# Side-chain swaps in a nanobody against a Hahella STAS-domain protein

Target, a predicted NTP-binding protein from Hahella containing a STAS domain: MSARLTCAKDAQSKEMALSISGIVDLSNVADLLAEGEKAVQAADATSPLRIDVSLVENAQSVLISLLLRLVAAAEAKGLNVSVSGLTGKMFDIARVSGVETVLPLADEAV

Starting nanobody (VHH): QVQLVETGGGLVQPGGSLRLSCTASGFTSRIYIMTWYRQAPGKQRELVAVINSRTGRPNYTDSVRGRFTISRDNTKNMVYLQMNSLKPEDTAVYYCNVAFSKSWGQGTQVTVSS

Computed backbone of the complex, before any changes:
């Protein structure tokens, strides 16, 4: 149930994934942001970055705030970033709120 | 499944130019990252260039910056790599990909030799 952020890099492809899991809420979001910003600052600017939230449980609007800040940090470093796994009502909320123009939300191939 | 087809490779003399093309199909992502890699004989595959479908922002490894240009056609799932001022060390099989795809094409051979 506790939230976790993990970072994985593929040695050959240099692709980098930040995976967020568990319940993201006001009690933990600042720590998750700090962990994610540290990983972003350590990344090679040519590495594609995916922020994967498919394992987040009971997604809340604070997750959108976390994603906005992580994407901003990644783009400030010049990384090419995408966000995957934001689904259901939270995806719809992001779209109708206009956050889609700021968040690089991916639709996966069938 | 994602399918990737690379074309445009060939034999060229040092200082020459080639334009590689990549067609990607089998996905519907609205936001995606297209990549070029290369693999020289006996070496590991290395990332060469990357471009984001949303921002159009390119990035390059230091060894090709200023000589290679990645670009894409937003209306088609196509990506290009314009390679100028080619050097013998650019000799490799070049591969494109959609980032985080597990599928690879056959690549296209680029040979820079006098």
């Amino acid at each position: 149930m506790s939230a976790r952020l993990t970072c994985a890099k593929d040695a050959q492809s240099k692709e980098m994934a930040l995976s967020i899991s568990g319940i993201v809420d006001l009690s933990n979001v600042a720590d998750l942001l700090a962990e994610g910003e540290k990983a972003v600052q350590a990344a090679d600017a040519t590495s594609p970055l995916r922020i994967d939230v498919s394992l987040v449980e009971n997604a809340q609007s604070v997750l959108i705030s976390l994603l906005l800040r992580l994407v901003a940090a990644a783009e400030a470093k010049g990384l090419n970033v995408s966000v995957s796994g934001l689904t259901g009502k939270m995806f719809d909320i992001a779209r109708v709120s206009g956050v889609e123009t700021v968040l690089p939300l991916a639709d996966e191939a069938v | 499944q994602v399918q990737l087809v690379e074309t445009g490779g060939g034999l060229v003399q040092p200082g020459g130019s080639l334009r590689l093309s990549c067609t990607a199909s089998g996905f519907t992502s609205r936001i995606y990252i297209m990549t070029w890699y290369r693999q020289a004989p006996g070496k590991q595959r290395e990332l060469v260039a990357v471009i984001n479908s949303r921002t159009g922002r390119p990035n390059y490894t230091d060894s090709v910056r200023g000589r290679f240009t990645i670009s894409r056609d937003n209306t088609k799932n196509m990506v290009y790599l314009q390679m100028n001022s080619l050097k013998p060390e650019d000799t490799a099989v070049y591969y494109c990909n959609v980032a985080f795809s597990k599928s690879w094409g056959q690549g296209t051979q680029v040979t820079v030799s006098s």

The site comprised target strands around Glu15, Arg50 and Asn80, their adjoining loops, the helical Glu75 and the C-terminal tail. Initially the binder's CDR1 lay along the tail, CDR2 faced target Asn80, and Phe100 of CDR3 rested between target Glu15 and Arg50. Residues are numbered sequentially along each chain, without an antibody numbering scheme.

All structures and binding changes were computed, and none was checked by experiment. Each variant was built from, and compared with, the best design so far.

## R30Q and I51F

Swapping in Gln30 and Phe51 was predicted to impair binding. Binder Arg30 had grazed target Leu105 and Asp107, whereas glutamine grazed only Asp107. Phe51 lost the faint contact of Ile51 with target Asn80. Elsewhere, binder Thr28 and Ser29 gained hydrogen bonds to the tail, while Phe100 left target Met16. These mixed changes did not clearly explain the result, and the starting design was kept.

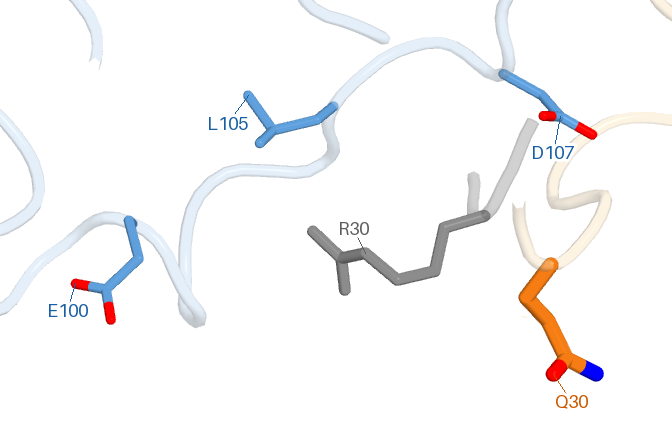
R30Q near target Glu100, Leu105 and Asp107, with the old side chain gray, the new one orange and target residues blue. Here and below, any dashes link polar atoms that lie close in one sampled model; a bond that most other predictions lack is treated as absent in the text.

## S29K and A99K

With lysines at positions 29 and 99, predicted binding was greatly reduced, and the complex could not be modelled reliably. In CDR1, Ser29 had hydrogen-bonded to the backbone of target Asp107, and in CDR3, Ala99 had rested against target Pro48. A long, charged side chain may have fitted poorly in place of either small residue.

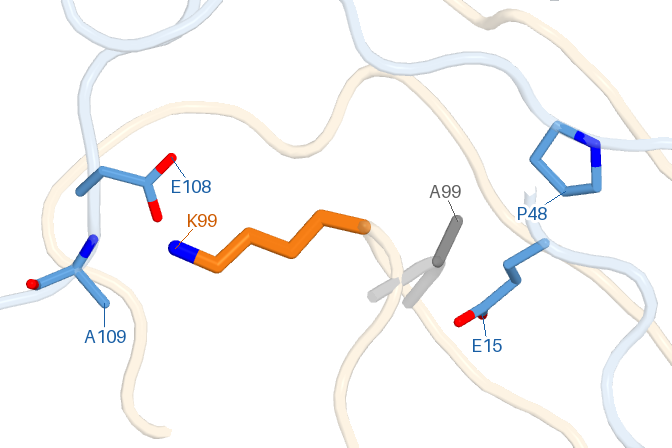
A99K laid onto the earlier pose, with target Glu15, Pro48, Glu108 and Ala109.

## F100L

The single swap F100L underperformed severely in silico, leaving the binder's placement uncertain. Binder Phe100 had contacted target Glu15, Met16, Pro48, Leu49 and Arg50, and its backbone had hydrogen-bonded to Glu15. Leucine is also hydrophobic but lacks a broad, flat face, which suggested that this patch needed the shape of the ring.

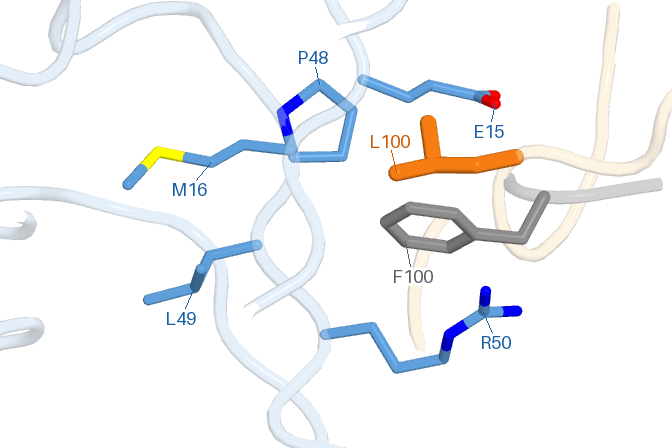
F100L laid onto the earlier pose, with target Glu15, Met16, Pro48, Leu49 and Arg50.

## T55I

T55I in CDR2 was predicted to be harmful, and no dependable pose emerged. Binder Thr55 had only brushed target Glu75 and Asn80, so lost contacts explained little. Isoleucine may have been a poor substitute for a small hydroxyl-bearing residue beside these polar groups.

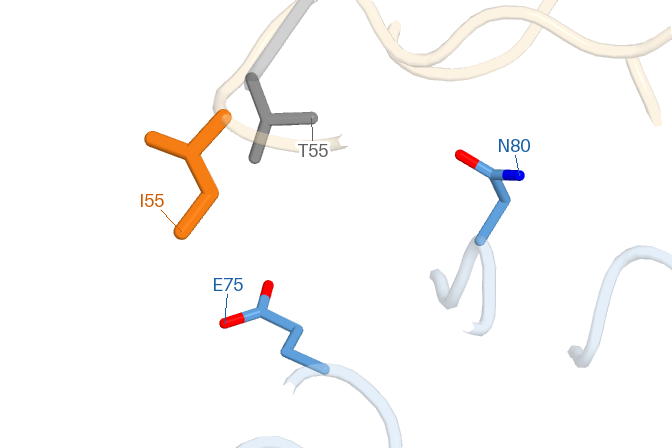
T55I beside target Glu75 and Asn80.

## F27L, R30T and I51L

Together, F27L, R30T and I51L were predicted to impair binding heavily. Binder Phe27 had lain against target Ala109, while Arg30 and Ile51 had been marginal to the interface. Removing the ring might have loosened the hold on the tail, but without a trustworthy pose or separate swaps the cause remained open.

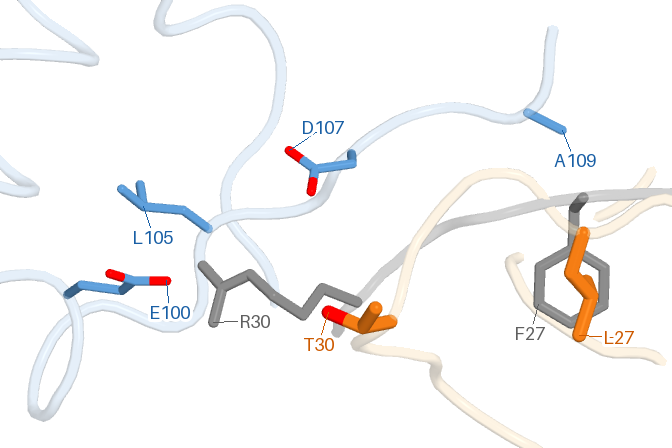
R30T and F27L laid onto the earlier pose, with target Glu100, Leu105, Asp107 and Ala109.

## I31M, N52L and N59L

Predicted binding fell sharply with I31M, N52L and N59L, and the binder found no well-defined position. Its Ile31 had made no lasting contact. Its Asn52, however, had hydrogen-bonded through its side chain to the backbone of target Val81, and Asn59 to that of target Ala45 and Gly78. Leucine resembles asparagine in size but cannot make these bonds, a plausible source of the loss.

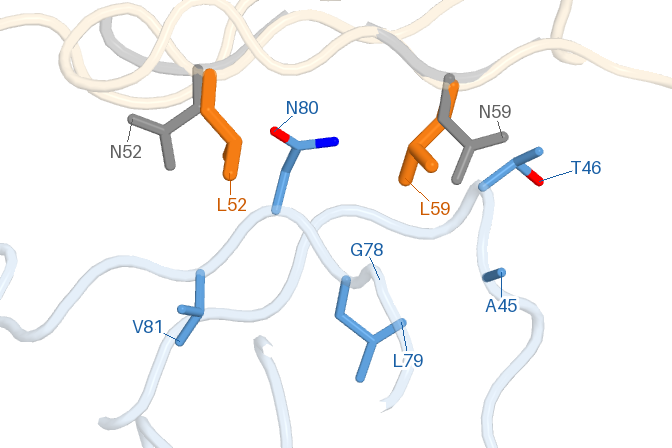
N59L and N52L laid onto the earlier pose, with target Ala45, Thr46, Gly78, Asn80 and Val81.

## Y32N and R57I

The variant carrying Y32N and R57I outperformed the starting design in silico. Binder Tyr32 had lacked a stable partner, whereas Asn32 hydrogen-bonded to the backbone of target Leu105. Binder Arg57 had skimmed target Glu75, Gly78 and Asn80, and isoleucine skimmed only Asn80. Phe100 again lost target Met16. The short amide's new bond offered a likely explanation, although the swaps were not tested separately. Both were carried forward.

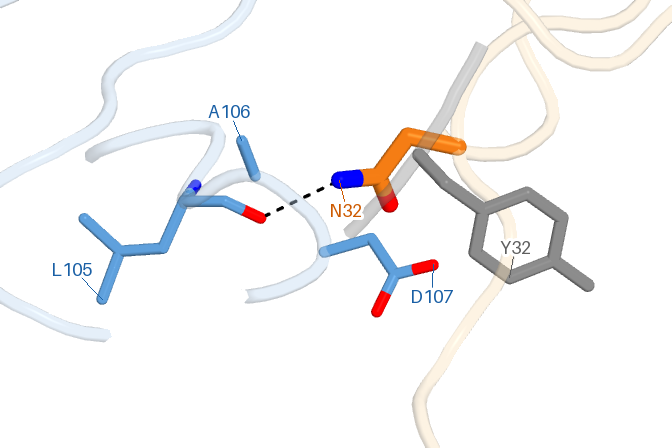
Y32N beside target Leu105, Ala106 and Asp107.

## I33Y and A99Y

Tyrosines at positions 33 and 99 were predicted to be very harmful, and no convincing complex formed. Binder Ile33 and Ala99 had both touched target Pro48, with Ile33 also covering target Asn80 and Val81. Bulky rings probably crowded this close-fitting area, though either swap could have been responsible.

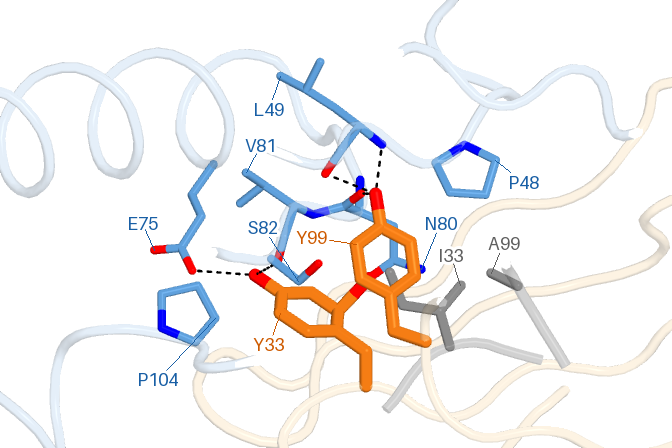
I33Y and A99Y near target Pro48, Leu49, Asn80 and Val81.

## N52H and R54N

Combining N52H with R54N greatly reduced predicted binding and left the pose unresolved. Binder Asn52 had rested on target Asn80. Binder Arg54 had formed a salt bridge with target Glu75, hydrogen-bonded to the backbone of Val102 and lain against Pro104. Asparagine lacks arginine's reach and charge, and a rigid histidine may also have fitted badly.

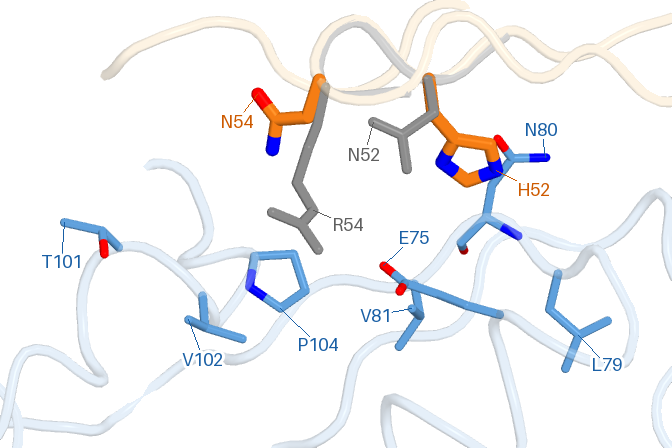
R54N and N52H laid onto the earlier pose, with target Glu75, Asn80, Val102 and Pro104.

## T28I, S53L and I57V

Predicted binding was essentially unchanged by T28I, S53L and I57V. Binder Ile28 lost threonine's light touch on target Val110, position 53 stayed out of contact, and the Val57 backbone hydrogen-bonded to target Asn80. Binder Asn32 gained packing on target Pro104, while Arg54 lost its bond to target Val102. Gains and losses may have cancelled, and the swaps were not retained.

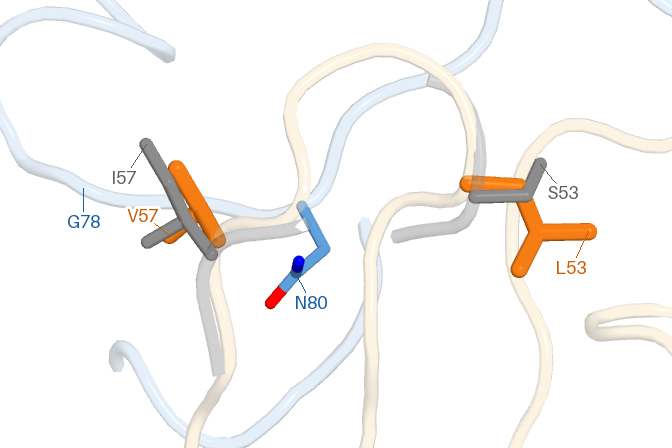
I57V and S53L with target Gly78 and Asn80.

## N52Q

On its own, N52Q was predicted to improve binding. In the best design so far, binder Asn52 had packed against target Asn80 but no longer bonded to the Val81 backbone. Glutamine kept the packing and restored that hydrogen bond, presumably because its extra methylene brought the amide within reach. Binder Val50 and Asn59 lost contact with target Thr46. Gln52 was carried forward alongside Asn32 and Ile57.

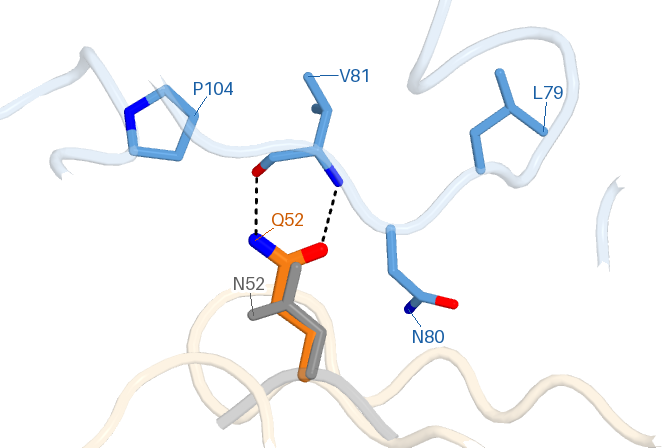
N52Q with target Leu79, Asn80, Val81 and Pro104.

## Q52K, T55V and F100I

The combination of Q52K, T55V and F100I underperformed by a wide margin in silico, with no reliable binding geometry. It removed the binder amide bonded to target Val81, a hydroxyl near target Glu75, and the ring covering target Glu15, Pro48, Leu49 and Arg50. The earlier single swaps made each change suspect, but their shares could not be separated.

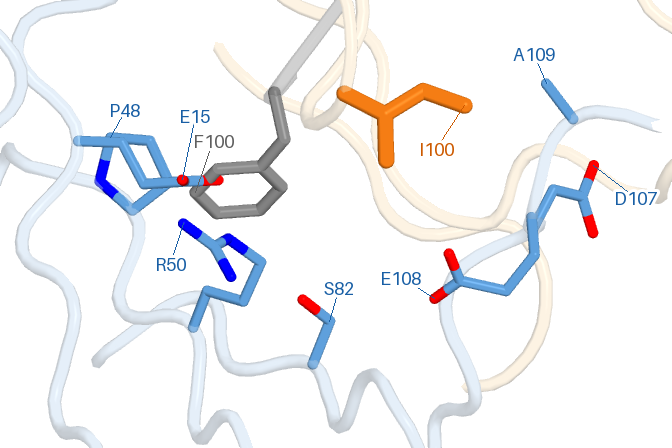
F100I with target Glu15, Pro48 and Arg50.

## G26N and T28N

Asparagines at CDR1 positions 26 and 28 were predicted to impair binding. Binder Gly26 and Thr28 had formed backbone-to-backbone hydrogen bonds with target Val110 and Glu108, respectively, and the Thr28 side chain had also bonded to the Glu108 backbone. The asparagines kept only glancing contacts, and binder Ile31 left target Asp107. The strand-like pairing with the tail appeared to have loosened, so the swaps were dropped.

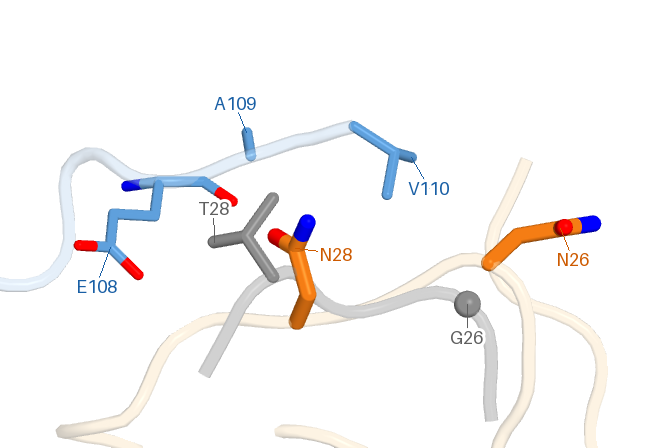
T28N and G26N along target Glu108, Ala109 and Val110.

## G26E

G26E alone also reduced predicted binding. The binder's glutamate made no persistent contact, and the backbone bond to target Val110 disappeared. So did the packing of binder Phe27 on target Ala109 and the bonds from Thr28 to target Glu108. The pairing may have required glycine's small size or backbone freedom, with a negative charge near the acidic tail as a possible further cost.

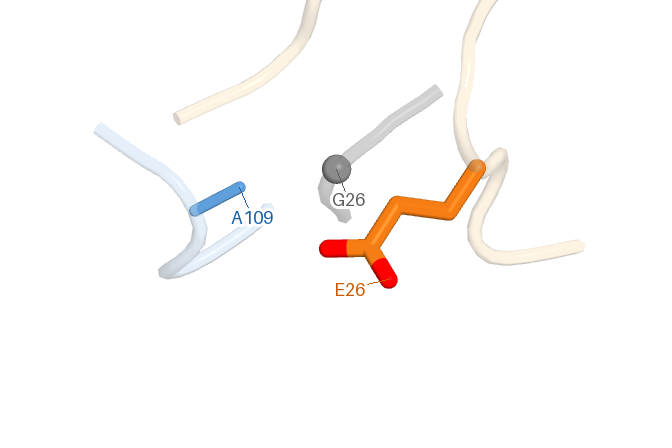
G26E near target Ala109, with the old binder laid onto the new pose.

## F100S

F100S was predicted to be harmful. Serine gave up the contacts of Phe100 with target Glu15, Pro48, Leu49 and Arg50, bonding instead to the backbone of target Asp107. Binder Val2 gained contact with target Ala109, but Tyr37 lost its bond to target Glu15 and Ala99 left target Pro48. The ring thus seemed to support its neighbours' contacts too. Why serine cost less than leucine was unclear.

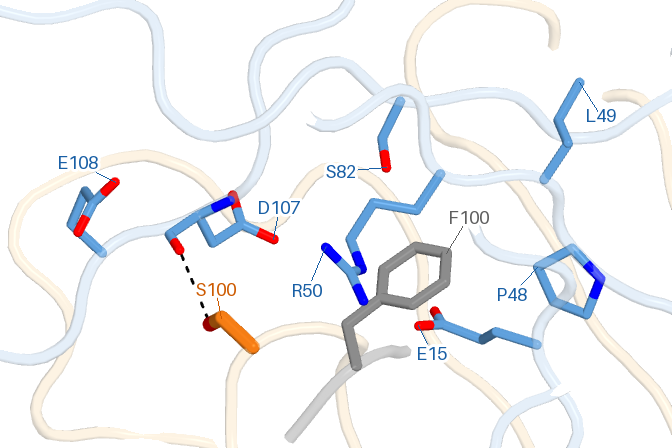
F100S with target Glu15, Pro48, Leu49, Arg50 and Asp107.

## R30G, I31L and P58T

Predicted binding improved with R30G, I31L and P58T. Binder Gly30, like the arginine before it, only grazed target Asp107, and position 58 remained out of contact. Where Ile31 had packed against that aspartate, Leu31 hydrogen-bonded to it through its backbone. Binder Asn32 regained its bond to target Leu105, which had lapsed, and Val50 met target Pro48. CDR1 may have settled better against the tail, but no swap could be credited individually. All three were carried forward.

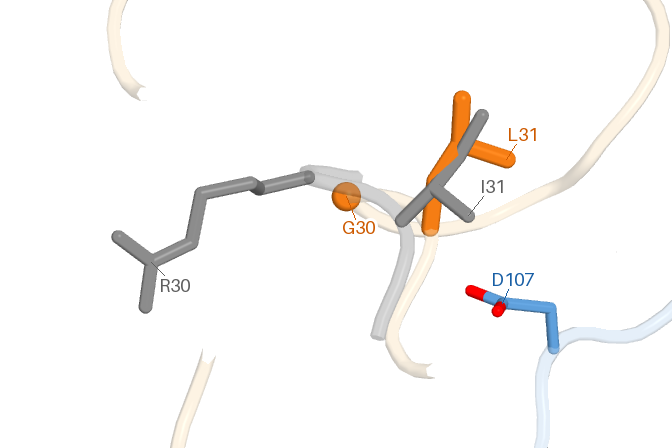
I31L and R30G beside target Asp107.

## G26L

G26L underperformed the best design so far severely in silico, and its pose was uncertain. Leucine replaced the binder glycine whose backbone had paired with target Val110. Since neutral polar, acidic and hydrophobic replacements had all appeared in poorer variants, the problem was probably the presence of a sizeable side chain.

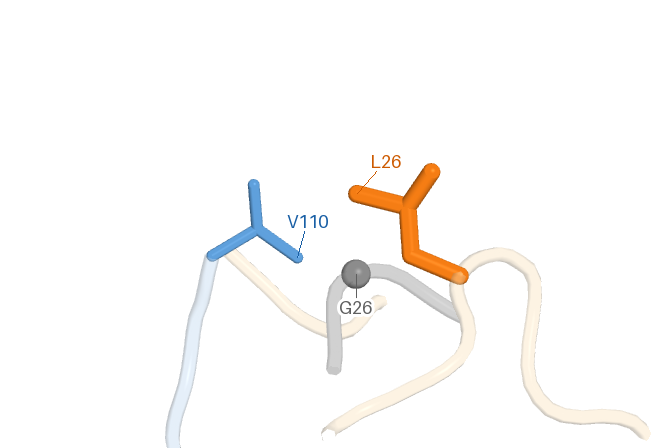
G26L laid onto the earlier pose, beside target Val110.

## The final design and what this target favors

The best design overall carried R30G, I31L, Y32N, N52Q, R57I and P58T. It far outperformed the start in silico, and its interface was modelled with confidence.

Final sequence: QVQLVETGGGLVQPGGSLRLSCTASGFTSGLNIMTWYRQAPGKQRELVAVIQSRTGITNYTDSVRGRFTISRDNTKNMVYLQMNSLKPEDTAVYYCNVAFSKSWGQGTQVTVSS

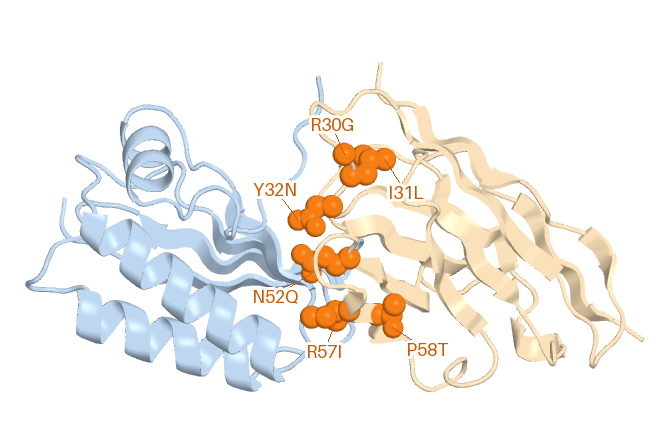
The whole final complex, with the target pale blue, the binder pale orange and side chains that differ from the start as orange spheres.

Along the target's tail, the predictions favored a CDR1 able to pair with exposed backbone. Binder Gly26 had the strongest support, with Phe27 covering target Glu108 and Ala109, Ser29 bonding to target Asp107, and a short amide at position 32 reaching target Leu105. Thr28 joined this pairing, although an earlier variant had tolerated isoleucine there.

On the target's strands, the predictions favored the aromatic Phe100 over Glu15, Pro48, Leu49 and Arg50, with compact nonpolar residues at binder positions 33 and 99 nearby. In CDR2, they favored Gln52 reaching the backbone of target Val81 and a small polar residue at position 55. Binder Asn59 and Arg54 supplied further hydrogen bonds to target backbone, although neither was swapped alone and Arg54 ended up bonding to Thr101 without its salt bridge.

The clearest changes to avoid, by these predictions, were replacing binder Gly26, removing the Phe100 ring and putting isoleucine at position 55. Variants that enlarged Ala99 or replaced hydrogen-bonding amides with leucine were also disfavored, though only in combination with other swaps.